User: The target is 4a-hydroxytetrahydrobiopterin dehydratase from Paracoccus: MNRLTAQKASAGVAQLDGWKVKDDTIMRRIKTRDFAEALRIANLAGEVAEQRNHHPEIRLGWGFCRITFTTHDAGGLTQADLDAAAALDAALAGG

The starting binder is a nanobody, numbered sequentially along its chain: QVQLQESGGGLVQAGGSLRLSCAASGTLVSDLTVGWYRQAPGKERELVAGITTRGATAYADSVKSRFTISRDNAKNTVYLQMNSLKPEDTAVYYCAAYDRDDVSTRYWGQGTQVTVSS

A model of the two together, with the target as the first chain:
């Protein structure tokens, strides 16, 4: 797994909606109507993570779910992080 | 009111190709993240491909390199190009979407049947 340069990470994140680069991670904070919706998003993120064997940190509360990806073995961002973020964004349509 | 309508399904021989369309009305497809899902009889619905508002794509491993999702904003339509079709791809295919500003409101099409014969 190859760590992305800052330029490649920034370009990849620009193709994602609502994700931003922070401290060698990418994160999205999704605003939700209530806690049940935040939990739905957390569960979808978990399903994506298991399917791809690439796991995020998830924080949620009433009205939000925040999802953070990084590649610990690479010490930063890799293409796996961008791919997982895109997969989660797509999964939200149907979940 | 927002509606999604799928088209392009049908019967095709293994190895063949089909292009599915998901036409949006009542909103701009440029504001939507769109996913193609499929459901075979007796199986759970699964995401096969998705495209974000800014064009990032994701694919299920089972369709990677064979299927391509794309968006045409001028036609207000998302496409799924399906090449090298296999009998295992037989399913009802649905498009689903949400607006980037409201993840909680989701839209579904009614589905289009794809049957791959061998």
């Amino acid at each position: 797994m190859n760590r992305l340069t800052a330029q490649k990470a920034s370009a990849g994140v620009a193709q994602l909606d609502g994700w931003k680069v922070k401290d060698d991670t990418i994160m999205r904070r999704i605003k939700t109507r209530d806690f049940a919706e935040a939990l739905r998003i957390a569960n979808l993120a978990g399903e994506v993570a298991e399917q791809r064997n690439h796991h995020p940190e998830i924080r949620l509360g009433w009205g939000f779910c925040r999802i953070t990806f990084t590649t610990h073995d690479a010490g930063g961002l890799t293409q796996a992080d961008l791919d997982a973020a895109a997969a989660l964004d797509a999964a939200l349509a149907g979940g | 009111q927002v509606q999604l309508q799928e088209s392009g399904g049908g019967l095709v021989q293994a190895g063949g190709s089909l292009r599915l369309s998901c036409a949006a009305s009542g909103t701009l497809v440029s504001d939507l993240t769109v996913g193609w899902y499929r459901q075979a009889p007796g199986k759970e619905r699964e995401l096969v491909a998705g495209i974000t508002t800014r064009g990032a794509t994701a694919y299920a491993d089972s369709v990677k390199s064979r299927f391509t999702i794309s968006r045409d904003n001028a036609k207000n339509t998302v496409y799924l190009q399906m090449n090298s079709l296999k009998p295992e791809d037989t399913a009802v295919y649905y498009c689903a979407a949400y607006d980037r500003d409201d993840v909680s409101t989701r839209y579904w099409g009614q589905g289009t049947q794809v049957t791959v014969s061998s």

Expert: All structures and changes in binding described here come from prediction, not measurement.

User: Does the R100P mutant lose affinity for the target?

Expert: No, it is predicted to gain affinity. R100, in CDR3, rests against the target's D17. Proline keeps that contact and adds a hydrogen bond from its backbone to the target's R28. Its ring may hold the loop in a suitable shape, and it also removes a positive charge near R28. This mutant becomes the parent.

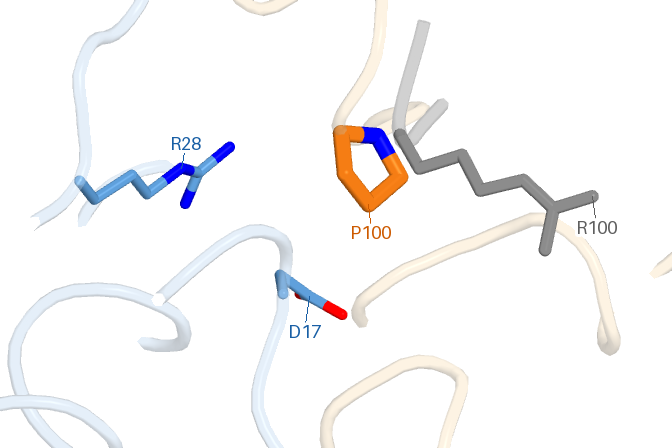
R100P beside the target's D17 and R28, with the old side chain gray, the new one orange and target residues blue. The close-ups each come from a single predicted structure, whose polar contacts are dashed; the description keeps to bonds found in a majority of the models.

User: Describe how R54S/Y59E/S104E binds compared with the parent.

Expert: It is predicted to bind far more weakly, with no reliable placement on the target. In the parent's CDR2, R54 leans on the target's Q15 and Y59 grazes its R52, while S104 in CDR3 lies against its E37. A glutamate at 104 could repel E37, but the substitutions come together, so none can be singled out.

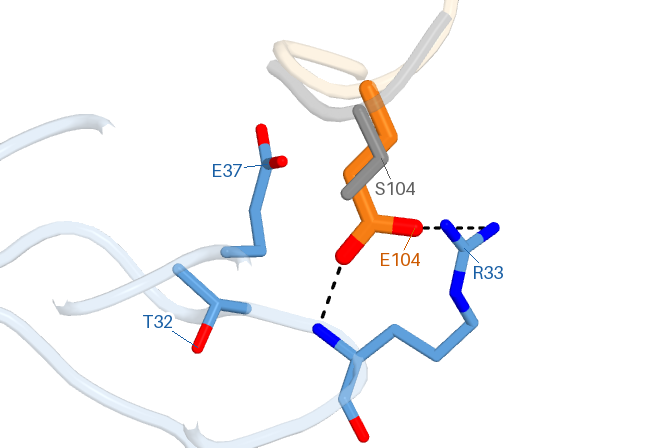
S104E with the target's T32, R33 and E37.

User: Can you tell me whether R54G damages the interface?

Expert: No, predicted binding benefits. Arginine packs against the target's Q15, whereas glycine only brushes Q15 and D17. Reduced contact does not explain a gain, but glycine may let CDR2 adopt a backbone shape that is harder for other residues. R54G joins R100P in the parent.

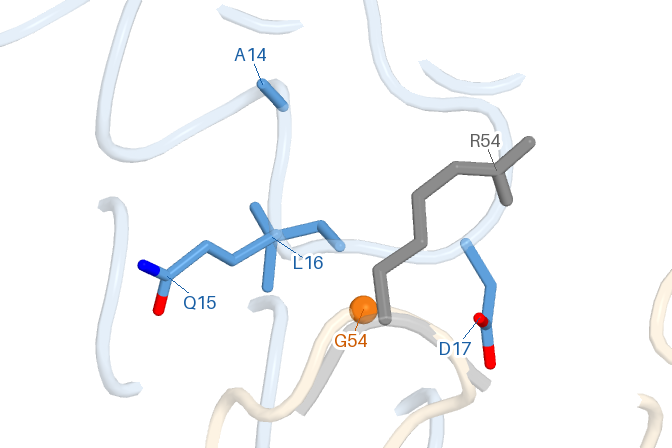
R54G with the target's A14, Q15, L16 and D17.

User: Does V103M cost affinity?

Expert: Yes, the model shows a loss. V103 in CDR3 packs against the target's I30, and its backbone hydrogen-bonds to the target's R40. Methionine keeps I30 and reaches L92, but the R40 bond goes. The binder's P100 also loses its bond to R28, and its R106 switches from the backbone of G95 to that of L92. The longer side chain seems to unsettle the loop, so valine stays.

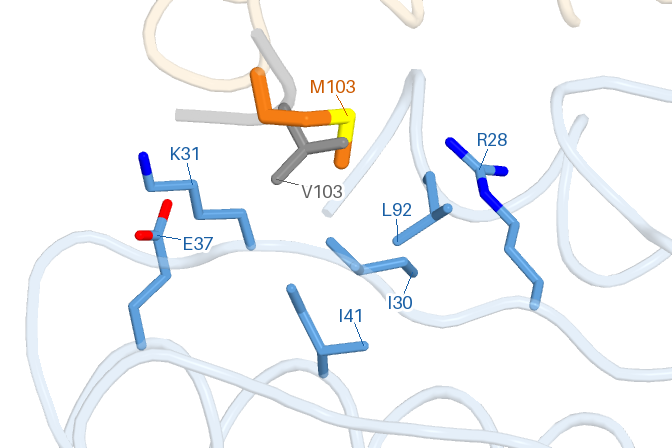
V103M with the target's R28, I30, K31, E37, I41 and L92.

User: How does T52G/A96V/R106V compare with the parent?

Expert: Its computed binding is much weaker, and no convincing complex emerges. The parent's T52, in CDR2, hydrogen-bonds to the backbone of the target's Q15 and packs against D17 and D89. In CDR3, A96 and R106 both touch the target's A93, and R106 bonds to the backbone of G95. The mutant removes hydrogen-bonding groups and adds bulk at 96, any of which could matter.

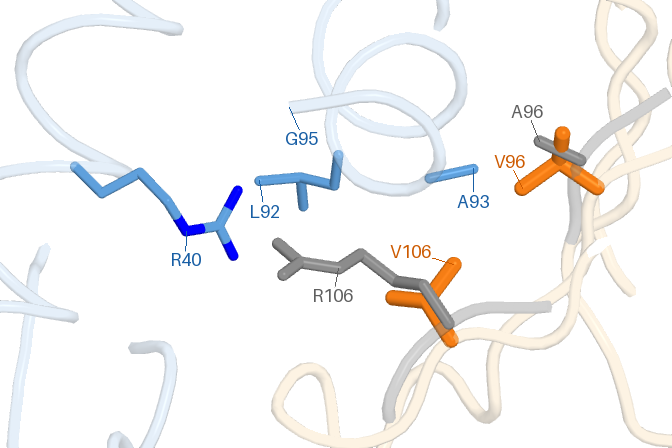
R106V and A96V with the target's R40, L92, A93 and G95.

User: Would L28S/D99N/R106K harm the interface?

Expert: No, binding is expected to improve. Binder positions 28, in CDR1, and 99, in CDR3, make no lasting target contact before or after. R106 sits near the target's like-charged R40, touches A93 and bonds to the backbone of G95; lysine bonds to the backbone of L92 instead. The binder's Y37 loses its bond to A90, and V103 its bond to R40. Easing repulsion with R40 may help, though lysine is not tested alone. All three substitutions enter the parent.

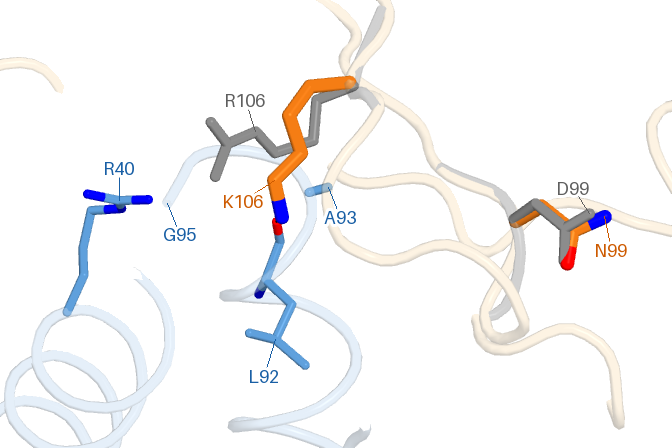
R106K and D99N with the target's R40, L92, A93 and G95.

User: Does the G50F mutant lose affinity?

Expert: Yes, predicted affinity falls. G50 in CDR2 hardly touches the target's A90. Phenylalanine packs against D89, A90 and A93, but the binder shifts. Its T33 gains contact with D17, and its Y37 and L47 with A93, while Y37 loses its hydrogen bonds to the backbone of A91 and G94 and its packing on G94. The ring appears to pry the framework from its place on the helix, so glycine stays.

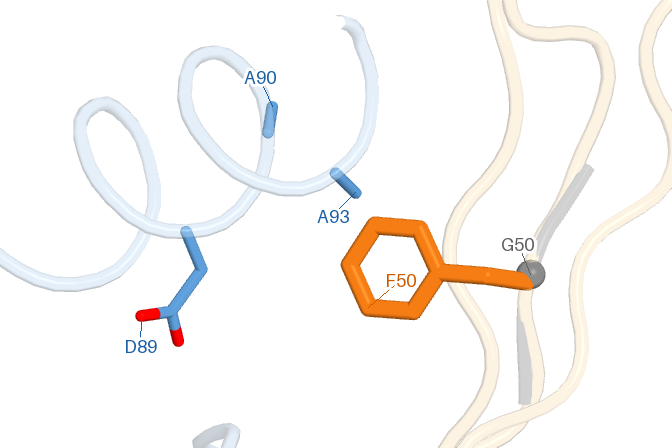
G50F with the target's D89, A90 and A93, the old binder overlaid on the new pose.

User: Describe how A56P binds relative to the parent.

Expert: It binds far more weakly in the prediction. A56 in CDR2 rests on the target's Q15, and proline touches L16 as well. However, the binder's T52 loses its bond to Q15 and its contact with D17, and A58 leaves the target's A86. The ring probably crowds or distorts this part of the loop.

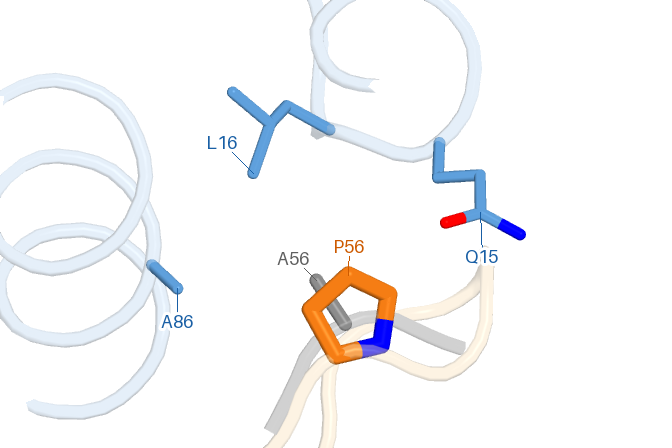
A56P with the target's Q15, L16 and A86.

User: Does A56N damage the interface?

Expert: Yes, modelled binding suffers badly. Asparagine extends alanine's contact with the target's Q15 to L16 and A86, so lost contacts do not explain the drop. It may be costly to squeeze a polar amide against these nonpolar residues without a hydrogen-bond partner.

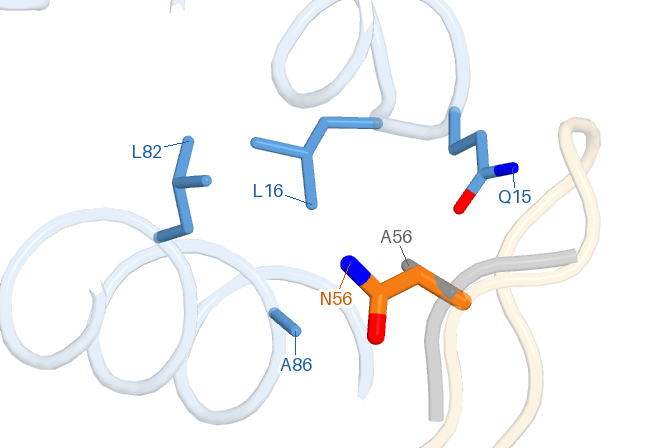
A56N with the target's Q15, L16, L82 and A86.

User: Is affinity lost with T52R/G54Q/Y98F?

Expert: Yes, the predicted loss is large, and the binder finds no dependable position. Arginine replaces the compact threonine beside the target's Q15, D17 and D89, and glutamine adds bulk at 54. The parent's Y98, in CDR3, packs against the target's L92 and A93 and hydrogen-bonds to the backbone of D89; phenylalanine lacks the hydroxyl for that bond. Their separate effects are unknown.

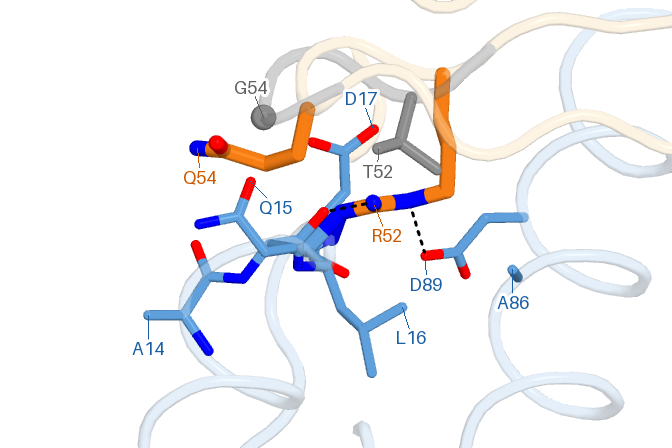
T52R and G54Q with the target's A14, Q15, L16, D17, A86 and D89.

User: How does A56V bind compared with the parent?

Expert: It is computed to bind more weakly. Valine touches the target's L16 and A86 in addition to Q15, while the binder's A58 loses its own contact with A86. It costs less than asparagine or proline, perhaps because it is nonpolar and leaves the backbone freer, but all three suggest there is little room beyond alanine.

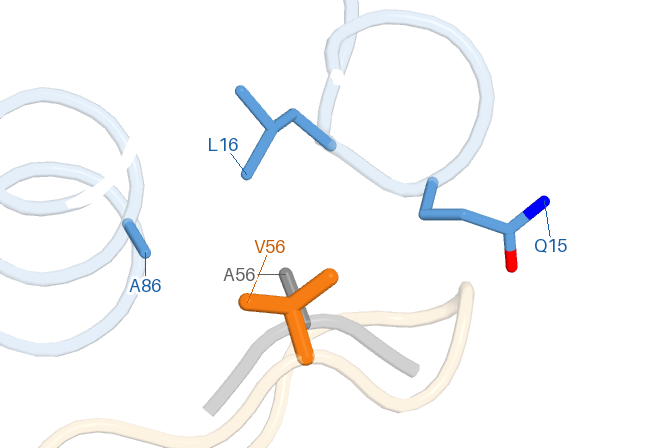
A56V with the target's Q15, L16 and A86.

User: Can you tell me whether T52V/G54S/K106F hurts binding?

Expert: Yes, the prediction is far poorer, with no trustworthy arrangement of the complex. Valine resembles threonine in shape but has no hydroxyl to offer the target's Q15. Phenylalanine cannot replace lysine's side-chain bond to the backbone of L92, and serine restricts the loop more than glycine does. Each is a plausible contributor.

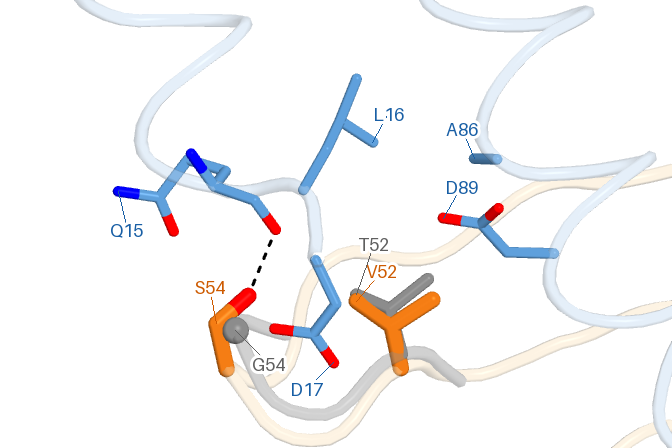
T52V and G54S with the target's Q15, L16, D17, A86 and D89.

User: Does the T52H/G54L/A56S mutant lose affinity?

Expert: Yes, it is expected to lose a great deal, and its placement is uncertain. The parent's T52, G54 and A56 all meet the target around Q15. Enlarging them together may overcrowd CDR2, although there are no reliable new contacts to confirm that.

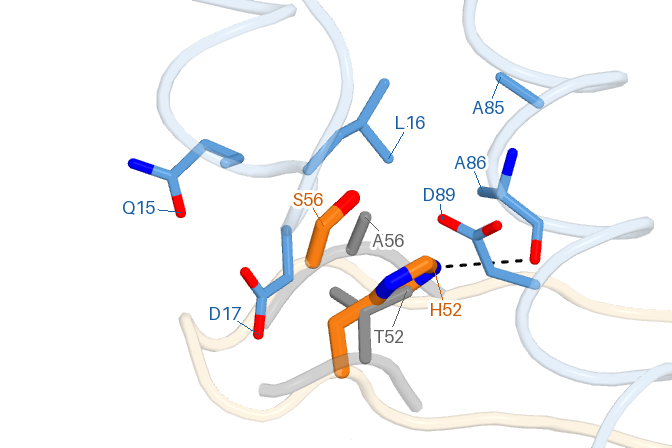
T52H and A56S with the target's Q15, L16, D17, A85, A86 and D89.

User: Describe how G54T compares with the parent.

Expert: Its predicted binding is weaker. Where glycine skims the target's Q15 and D17, threonine packs against Q15 and hydrogen-bonds to the backbone of A14 and Q15. The binder's Y37 also regains its bond to A90. These added contacts do not account for the result. Since glycine outperforms both arginine and threonine, backbone freedom may matter more here.

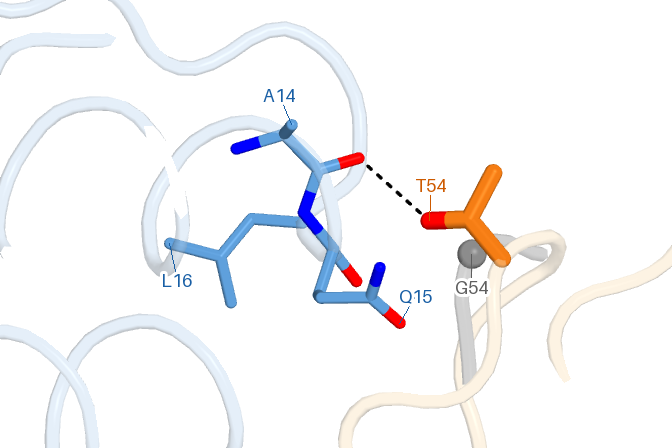
G54T with the target's A14, Q15 and L16.

User: Would T52N damage the interface?

Expert: Yes, binding suffers in the model. Asparagine still packs against the target's D17 and D89, but it trades threonine's bond to the backbone of Q15 for one to D89. The binder's A58 also loses contact with A86. This suggests that the link to Q15 helps seat CDR2 in a way the new bond does not.

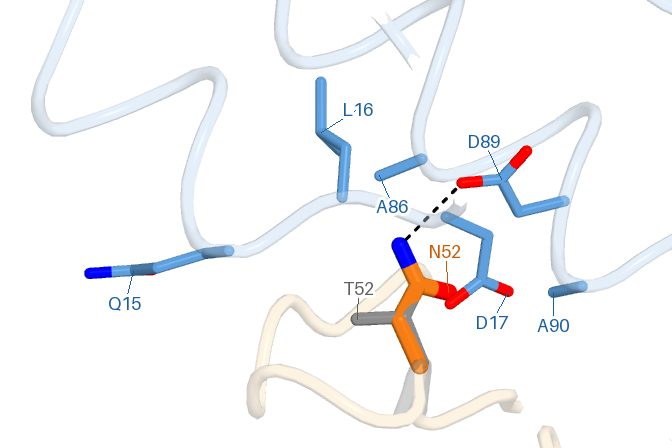
T52N with the target's Q15, L16, D17, A86, D89 and A90.

User: Does G54Q/Y98F/P100Y cost affinity?

Expert: Yes, computed affinity drops sharply, and no binding mode is clear. The mutant gives up the glycine near the target's Q15, the tyrosine hydroxyl that bonds to D89, and the proline beside D17 and R28. G54Q and Y98F also occur together in an earlier mutant with a large predicted loss, but neither is isolated.

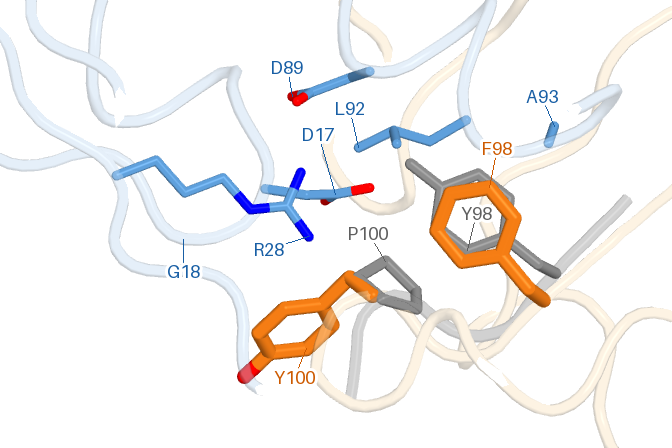
Y98F and P100Y with the target's D17, G18, R28, D89, L92 and A93.

User: How does T57V bind next to the parent?

Expert: It is predicted to bind about as well. Threonine and valine at this CDR2 position both make only glancing contact with the target's A86, so the hydroxyl seems to add little. With no clear gain, the parent keeps T57.

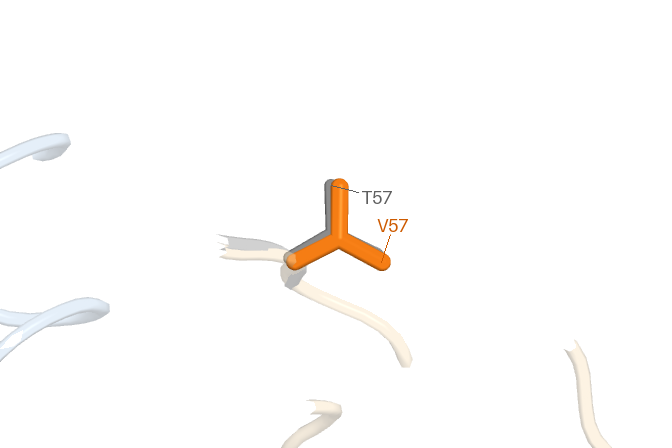
T57V, with no target residue close enough to be drawn.

User: Can you tell me whether P100L harms the interface?

Expert: Yes, predicted binding declines. Leucine keeps the contact with the target's D17 but loses the backbone bond to R28. The binder's Y98 gains hydrogen bonds to D17 and R28, while A58 loses contact with A86. Both leucine and arginine lack proline's bond to R28, which supports the idea that the ring shapes the loop.

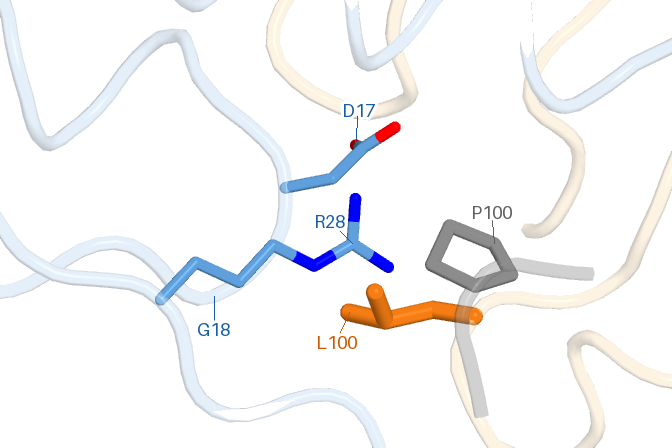
P100L with the target's D17, G18 and R28.

User: Does the S104G mutant lose affinity?

Expert: No, modelled affinity is roughly preserved. The parent's S104 hydrogen-bonds to the target's E37, which glycine scarcely touches. That bond appears to be worth little, perhaps because water can replace it. Serine stays.

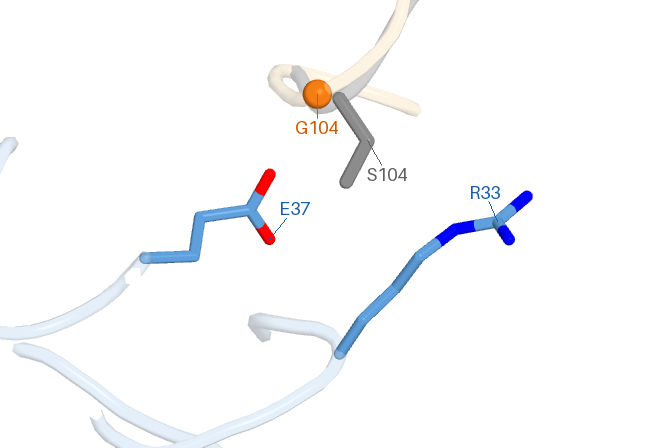
S104G with the target's R33 and E37.

User: Which design is best overall, and what does this target want from a binder?

Expert: The best is L28S/R54G/D99N/R100P/R106K, predicted to bind far better than the starting nanobody, with a confidently modelled interface. Its sequence is: QVQLQESGGGLVQAGGSLRLSCAASGTSVSDLTVGWYRQAPGKERELVAGITTGGATAYADSVKSRFTISRDNAKNTVYLQMNSLKPEDTAVYYCAAYNPDDVSTKYWGQGTQVTVSS

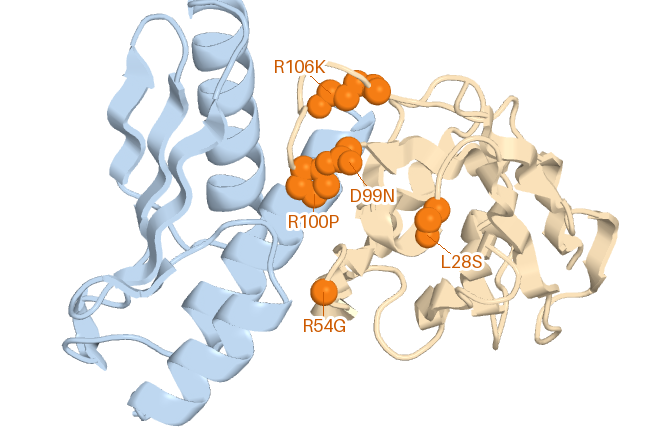
The whole final complex, with the target pale blue, the binder pale orange and side chains that differ from the start as orange spheres.

The predictions favor a close fit to the target's C-terminal helix, from A86 to G94. The binder's framework residues Y37, L47 and W108 cover it along with A58, A96 and Y98, and the tyrosines hydrogen-bond to its backbone. Glycine at 50 seems to leave the room this fit needs.

Around the target's Q15 and D17, they favor compact residues: threonine at 52 to bond to the Q15 backbone, glycine at 54 and alanine at 56. The binder's T33 and T53 supply hydrogen bonds to D17. In CDR3, they favor proline at 100 beside the target's R28 and valine at 103 against I30. Lysine at 106 bonds to the backbone of L92, though its benefit is seen only together with L28S/D99N. Position 57 tolerates valine, and 104 tolerates glycine.

The main thing to avoid is extra bulk at binder positions 50, 54, 56 and 103, where larger side chains make more contacts yet weaken predicted binding.